Substitutions in a minibinder against a bacterial HTH arsR-type domain-containing protein

Target sequence: MEEIKYEEEITDLADLFKIFGDSTRLKILYVLMKKEKNVTEITDDLNMTQSAVSHSLRILKTNKLVSARREGKAVYYSLADDHVKTIIAMGKEHIEED

Starting binder sequence: SNSSSEDDEDLKEFLKAMLYFLMKTFKKYFTKFVELVEEVREEGGGGEEGEKKIKQLMKLAVLLYEIYQAILEALAELQ

Modelled complex:
């Protein structure tokens, strides 16, 4: 069987898919695909409360799927992990095969 | 509502791509899970080596569960 490196990859993948198991987090990732946004923009796009969006953003940031940068008083979030973009590209490529 | 028909189609495309990836990944790791179960059955789960393999099975089971939950979520959003 593979070494500890293989187990770390399994754990990392499980953490990633745990993130995908929530509709709020999925929708946040979707809206950030195009450009970075602050919390107000995300809440407006998703018609959600600021509390719910901020909670999900904290989880996404802790799991390194989004990054935050401060500009003045505003905090902007963007996709930090190329995995989301790669996953979508791979899925689009294979939809036509099946 | 903040959407146009283009934005709704974009979201559905995103979810379908995600769903395809999730299903393919589930099949891959389910196969690996079954292979590891058979290995433990043939070699035994005793000792430190067996404990490592059982730990790997538990991590694979967690991974498969999370993929399954993500599949359900993506399907629910596509409705």
């Amino acid at each position: 069987m593979e070494e500890i490196k293989y187990e770390e990859e399994i754990t990392d993948l499980a953490d990633l898919f745990k993130i995908f198991g929530d509709s709020t987090r999925l929708k946040i990732l979707y809206v950030l695909m195009k450009k970075e946004k602050n919390v107000t923009e995300i809440t407006d796009d998703l018609n959600m409360t600021q509390s719910a969006v901020s909670h999900s953003l904290r989880i996404l940031k802790t799991n390194k799927l989004v990054s935050a940068r401060r500009e003045g008083k505003a905090v902007y979030y963007s996709l930090a992990d190329d995995h989301v973009k790669t996953i979508i590209a791979m899925g689009k490529e294979h939809i036509e095969e099946d | 509502s903040n959407s146009s028909s283009e934005d709704d189609e974009d979201l559905k495309e995103f979810l379908k791509a995600m769903l395809y990836f999730l299903m393919k990944t589930f099949k891959k790791y389910f196969t690996k899970f079954v292979e590891l179960v058979e290995e433990v059955r043939e070699e035994g789960g005793g000792g430190e080596e067996g404990e490592k393999k059982i730990k790997q099975l538990m991590k694979l089971a967690v991974l498969l569960y999370e993929i399954y939950q993500a599949i359900l979520e993506a399907l629910a959003e596509l409705q």

Every structure and effect described here comes from computational prediction of the complex, and none has been measured.

1. What does D7E, in the binder's first helix, do to the starting design? Result: The modelled interface is essentially unchanged. Both residues hydrogen-bond to target Y30 through a backbone contact, which plausibly has little use for a longer side chain. The starting design remains the template, the best design so far.

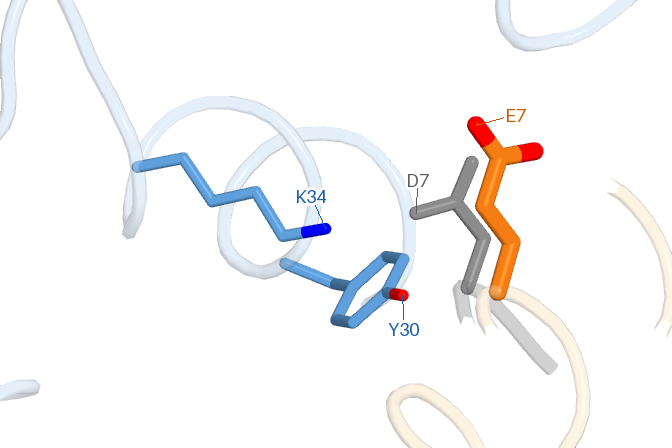
D7E near target Y30 and K34, with the old side chain in gray, the new one in orange and target residues in blue. Each close-up shows one of several predicted models, with close polar atoms joined by dashes; the text goes by what most predictions agree on, which may be fewer bonds.

2. How does E73A, in the second helix, fare? Result: The modelled interface improves greatly. Binder E73 lies against target G21, D22, S23 and L26 and hydrogen-bonds to the S23 backbone; alanine keeps only G21 and D22. Removing a negative charge from beside the acidic D22 probably outweighs the lost contacts. This mutant becomes the template.

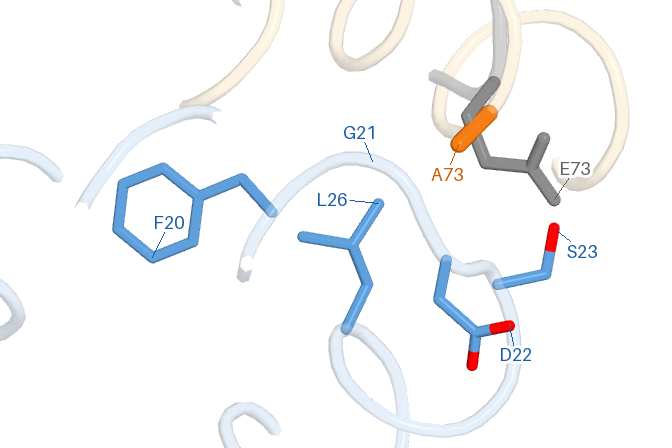
E73A with target F20, G21, D22, S23 and L26.

3. What follows from L63M, in the second helix? Result: The modelled interface deteriorates. Methionine meets the same target residues as leucine, I10, L13, A14 and F17, although binder E66 loses touch with target A14. The contacts explain little, but branched leucine may fit this hydrophobic patch more snugly than a flexible chain. L63 stays.

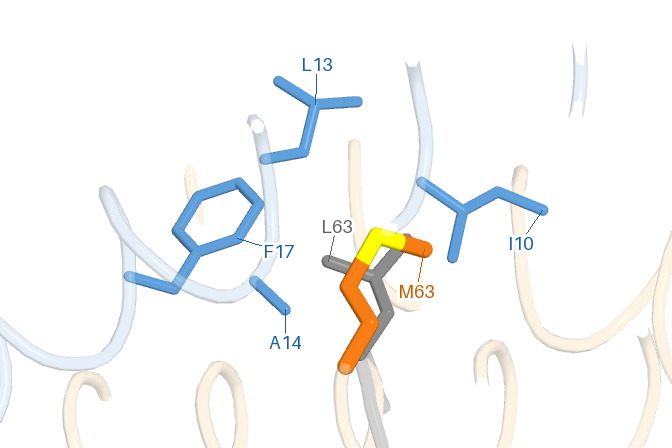
L63M with target I10, L13, A14 and F17.

4. What is the effect of L15F, in the first helix? Result: There is no appreciable change in the modelled interface. Binder L15 has no consistent partner, whereas phenylalanine reaches target L26 and K27. Meanwhile binder D10 loses its salt bridge to target K34, and binder F14 and M18 part from target L29 and L26, respectively. Gains and losses seem to cancel, and the template keeps L15.

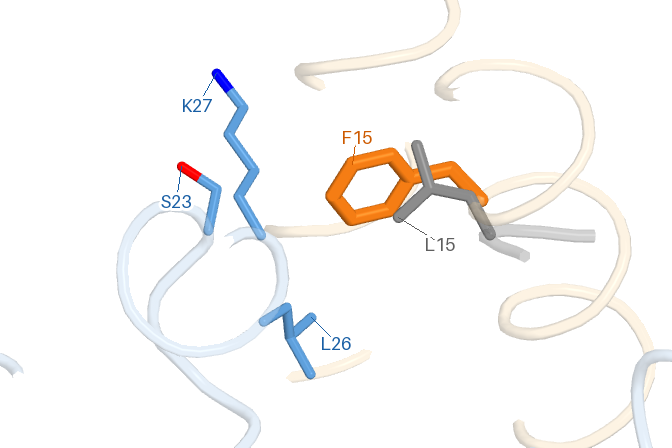
L15F with target S23, L26 and K27.

5. What happens when D10N, F21Y, L63F and A76V are combined? Result: The modelled interface deteriorates sharply, and the mutant cannot be placed reliably on the target. In the template, binder D10 hydrogen-bonds to target Y30 and pairs with K34, binder F21 and L63 both lean on target F17, and binder A76 grazes target S23. Lost charge at 10 or crowding at 63 could be responsible, but this mutant cannot separate the causes. It is discarded.

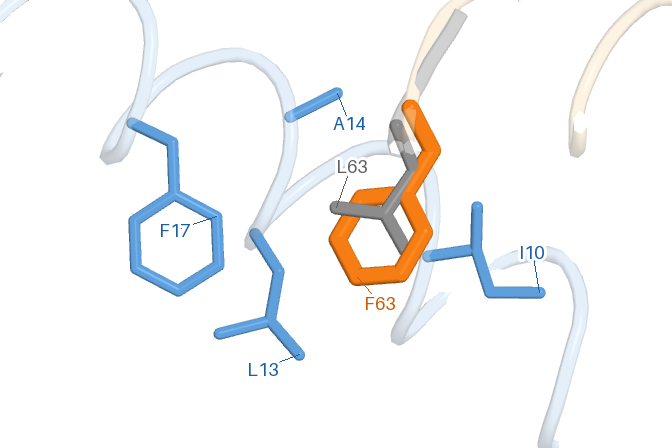
L63F with target I10, L13, A14 and F17.

6. How does S1N, at the binder's N-terminus, affect the complex? Result: The modelled interface stays about the same. Neither serine nor asparagine makes a lasting contact with the target, so this polar exchange in a loop has little to act on. The template is retained.

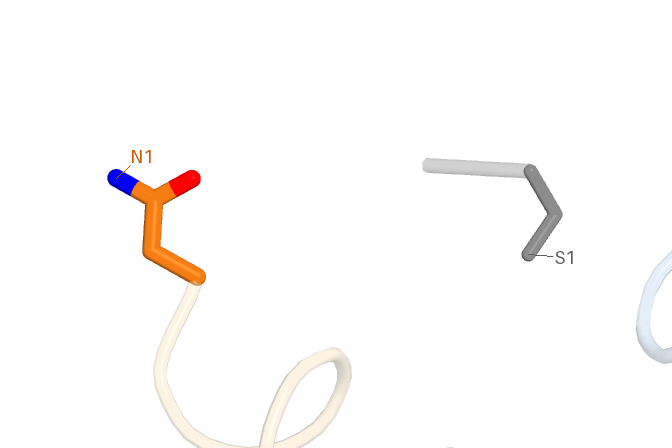
S1N, with the old binder laid onto the new pose and no target residue close enough to draw.

7. What does F21Y, in the first helix, do alone? Result: It improves the modelled interface. Tyrosine preserves the ring's contacts with target F17 and I87 and adds M90, while binder M18 slips away from target L26. Fuller coverage of this hydrophobic surface may account for the gain. F21Y alone is thus not enough to explain the failure of mutant 5, and it enters the template.

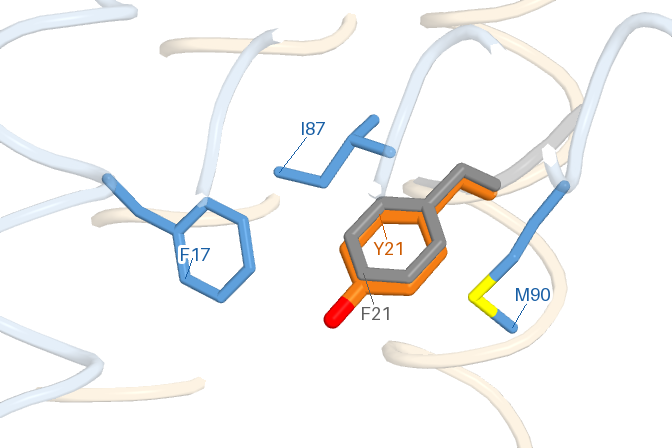
F21Y with target F17, I87 and M90.

8. How do E13P and Y29W, both in the first helix, fare together? Result: A large deterioration of the modelled interface follows. Binder E13 only brushes target K92 and I95, and proline brushes just I95. Tryptophan extends position 29 from target L13 to Y6 and I10, and binder Q56 gains target E7, but binder F14 and M18 lose target L29 and I88, respectively. Proline lacks the backbone NH that a helix needs and is a likely culprit, though tryptophan's bulk may contribute. Neither is kept.

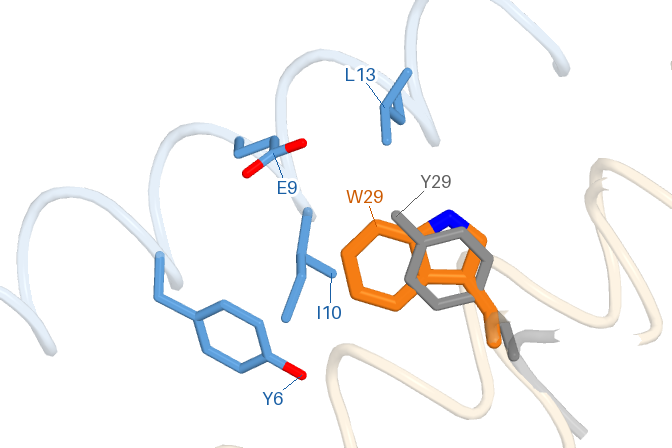
Y29W with target Y6, E9, I10 and L13.

9. What comes of pairing A17V in the first helix with A70K in the second? Result: The modelled interface deteriorates severely, leaving no dependable binding arrangement. Binder A17 nestles against target I88 and G91, and binder A70 against target F20. Both sites probably offer little room, and lysine also brings a charge to an aromatic surface, but either substitution could be to blame. Both alanines stay.

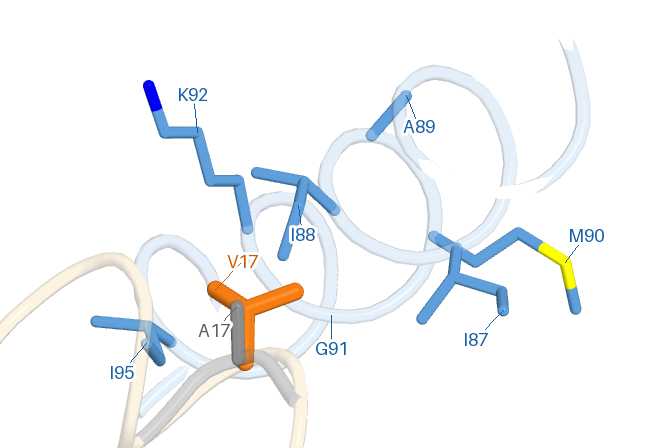
A17V near target I88, G91 and K92, with the mutant laid onto the earlier design's pose.

10. What is the outcome of F14L, in the first helix? Result: The modelled interface deteriorates so heavily that the binder's position becomes uncertain. Binder F14 sits among target L29, Y30, M33 and I88. Leucine is also hydrophobic, but it is smaller and lacks a flat ring, so it presumably fills this pocket poorly. The template keeps F14.

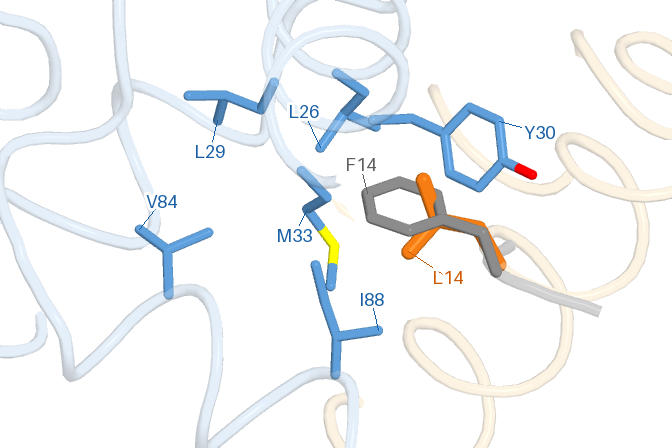
F14L with target L29, Y30, M33 and I88.

11. And what of F14W at the same position? Result: Here too the modelled interface deteriorates greatly. Tryptophan retains target Y30, M33 and I88 but trades L29 for L26. Although binder Q56 gains target E7, binder D7 loses its hydrogen bond to target Y30, binder D10 no longer rests against that ring, and binder A17 leaves target I88. The larger side chain seems to displace its neighbours; together with F14L, this suggests a pocket sized for phenylalanine. F14 stays.

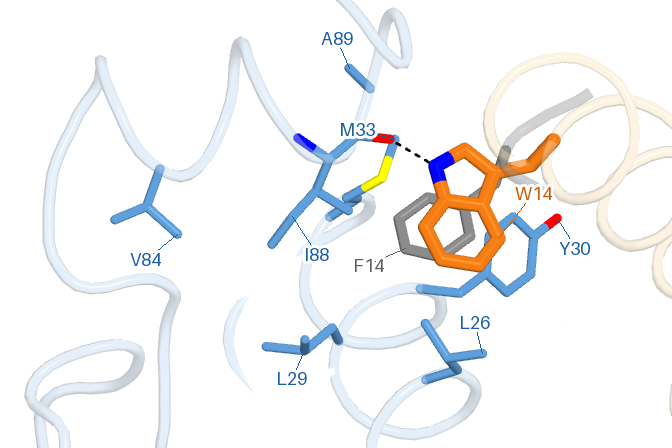
F14W with target L26, L29, Y30, M33 and I88.

12. What do S3L, in the N-terminal loop, and K32E, in the first helix, do together? Result: The modelled interface improves. Binder S3 has no regular contact, and leucine merely skims target D45. Binder K32 is only marginally in touch with target E3, whereas glutamate hydrogen-bonds to target Y6. Binder D10 also gains a hydrogen bond to target Y30, and binder Q56 meets target E7. The bond to Y6 is an appealing explanation, but neither substitution is tested alone. Both join the template.

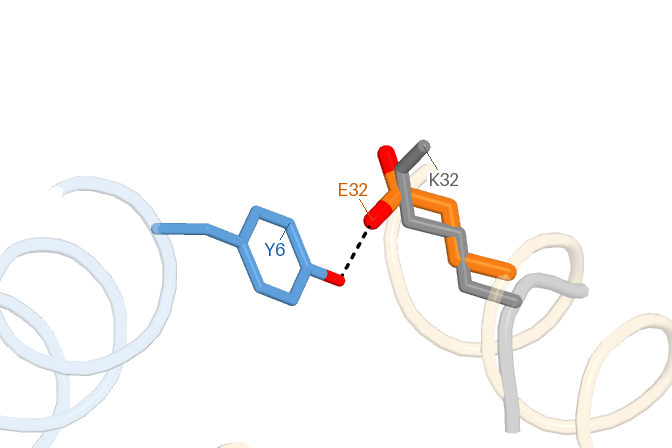
K32E with target Y6.

13. How does the binder respond to A17G and Y20A, in the first helix? Result: The pair makes the modelled interface deteriorate markedly. Binder A17 fits against target I88, G91 and K92, while glycine makes only glancing contact with G91 and I95. Binder Y20 covers target G91 and H94, and alanine retains just H94. Binder F14 and M18 also lose target L29 and I88, respectively. Trimming both side chains probably leaves this face underfilled. The template is unchanged.

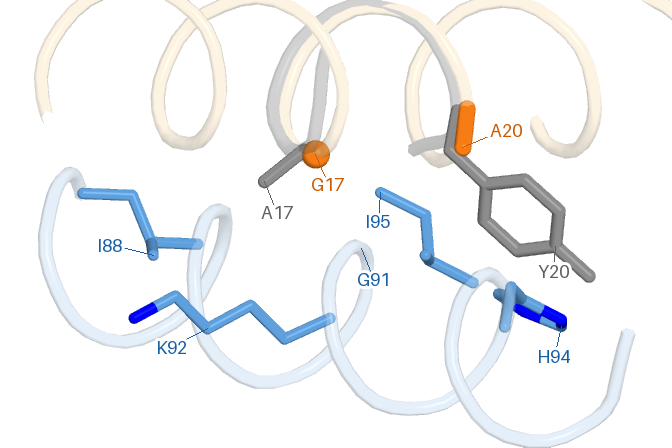
A17G and Y20A with target I88, G91, K92, H94 and I95.

14. What happens with N2Q, L11Q, K59R and L63R together? Result: The modelled interface deteriorates drastically, with no trustworthy placement of the mutant. In the template, binder N2 has no stable partner, binder L11 lies on target Y30, binder K59 forms a salt bridge with target E7, and binder L63 covers target I10, L13, A14 and F17. Polar or charged groups at the hydrophobic positions 11 and 63 are the likeliest trouble, though no cause is isolated. None is adopted.

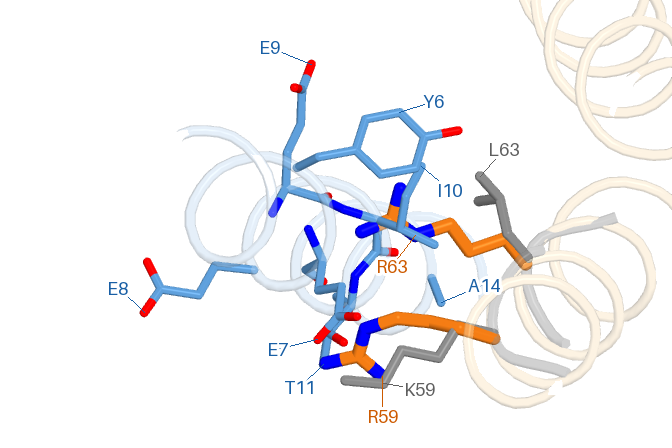
L63R and K59R near target E7, I10 and A14, with the mutant laid onto the earlier design's pose.

15. What does A17G do by itself? Result: The deterioration of the modelled interface is again large. Alanine's close fit against target I88, G91 and K92 gives way to faint contact with G91, K92 and I95, and binder F14 loses target L29. The methyl group likely both fills a small space and steadies the helix. This substitution could suffice to explain mutant 13, leaving the effect of Y20A unknown. A17 stays.

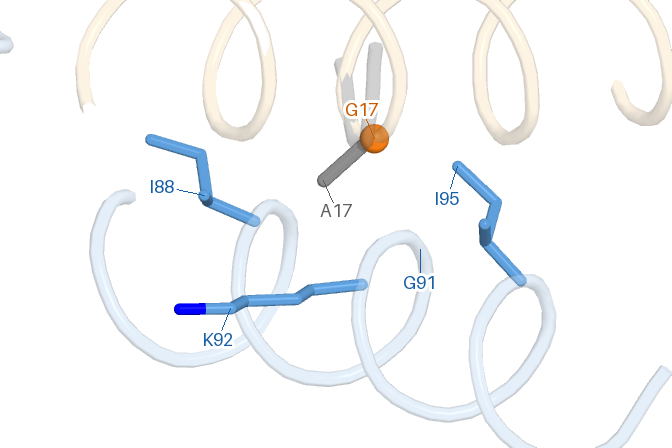
A17G with target I88, G91, K92 and I95.

16. What is the combined effect of Y20M, Y21F, K59A and A73V? Result: Together they improve the modelled interface. Methionine at 20 keeps target G91 and H94 and adds I95. Phenylalanine at 21 contacts target F17, I87 and M90, the last of which the current template's tyrosine misses, so reaching M90 needs no hydroxyl. Alanine at 59 gives up the salt bridge to target E7 and meets I10. Valine at 73 keeps target G21 and D22 and rests against S23 in place of a backbone hydrogen bond. Binder Q56 and L60 both gain target Y6. Broader nonpolar contact may explain the gain, but no single substitution can claim it. All are carried forward.

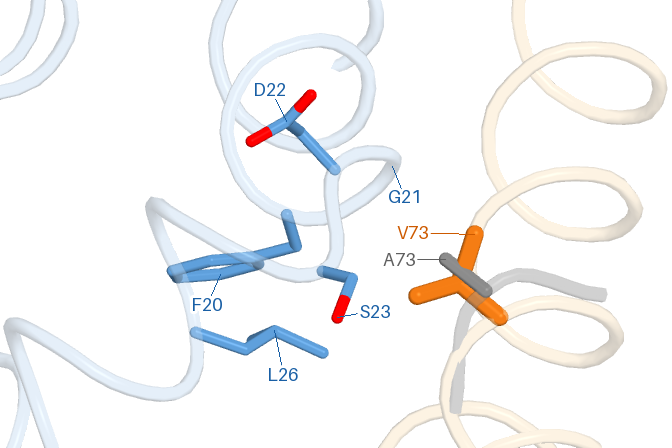
A73V with target F20, G21, D22, S23 and L26.

Mutant 16 is the best design overall, with a confidently predicted interface that improves greatly on the start. Its net substitutions are S3L, Y20M, K32E, K59A and E73V, position 21 having returned to phenylalanine.

Final binder sequence: SNLSSEDDEDLKEFLKAMLMFLMKTFKKYFTEFVELVEEVREEGGGGEEGEKKIKQLMALAVLLYEIYQAILVALAELQ

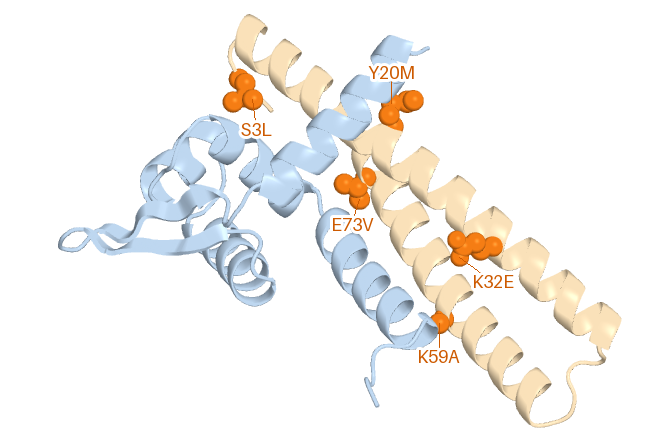
The whole final complex, with the target in pale blue, the binder in pale orange and side chains that differ from the start as orange spheres.

For this target, the predictions favor a hydrophobic binder face with closely matched side-chain sizes. They prefer phenylalanine at binder position 14, against target L29, Y30, M33 and I88; alanine at 17, against target I88, G91 and K92; and leucine at 63, against target I10, L13, A14 and F17. Either phenylalanine or tyrosine serves at 21, beside target F17 and I87. Position 73 favors a small, uncharged residue next to target G21 and D22. Around this core, the best model places binder D7 and D10 by target Y30 and K34, binder E32 by target Y6, and binder E77 by target S23 and K27, although their individual worth is untested.

The predictions argue against leucine or tryptophan at binder position 14, glycine at 17, methionine at 63 and glutamate at 73. Proline at 13, tryptophan at 29, valine at 17, lysine at 70, polar residues at 11, loss of charge at 10, and phenylalanine or arginine at 63 also call for caution, though each appears only in a combination that fares poorly.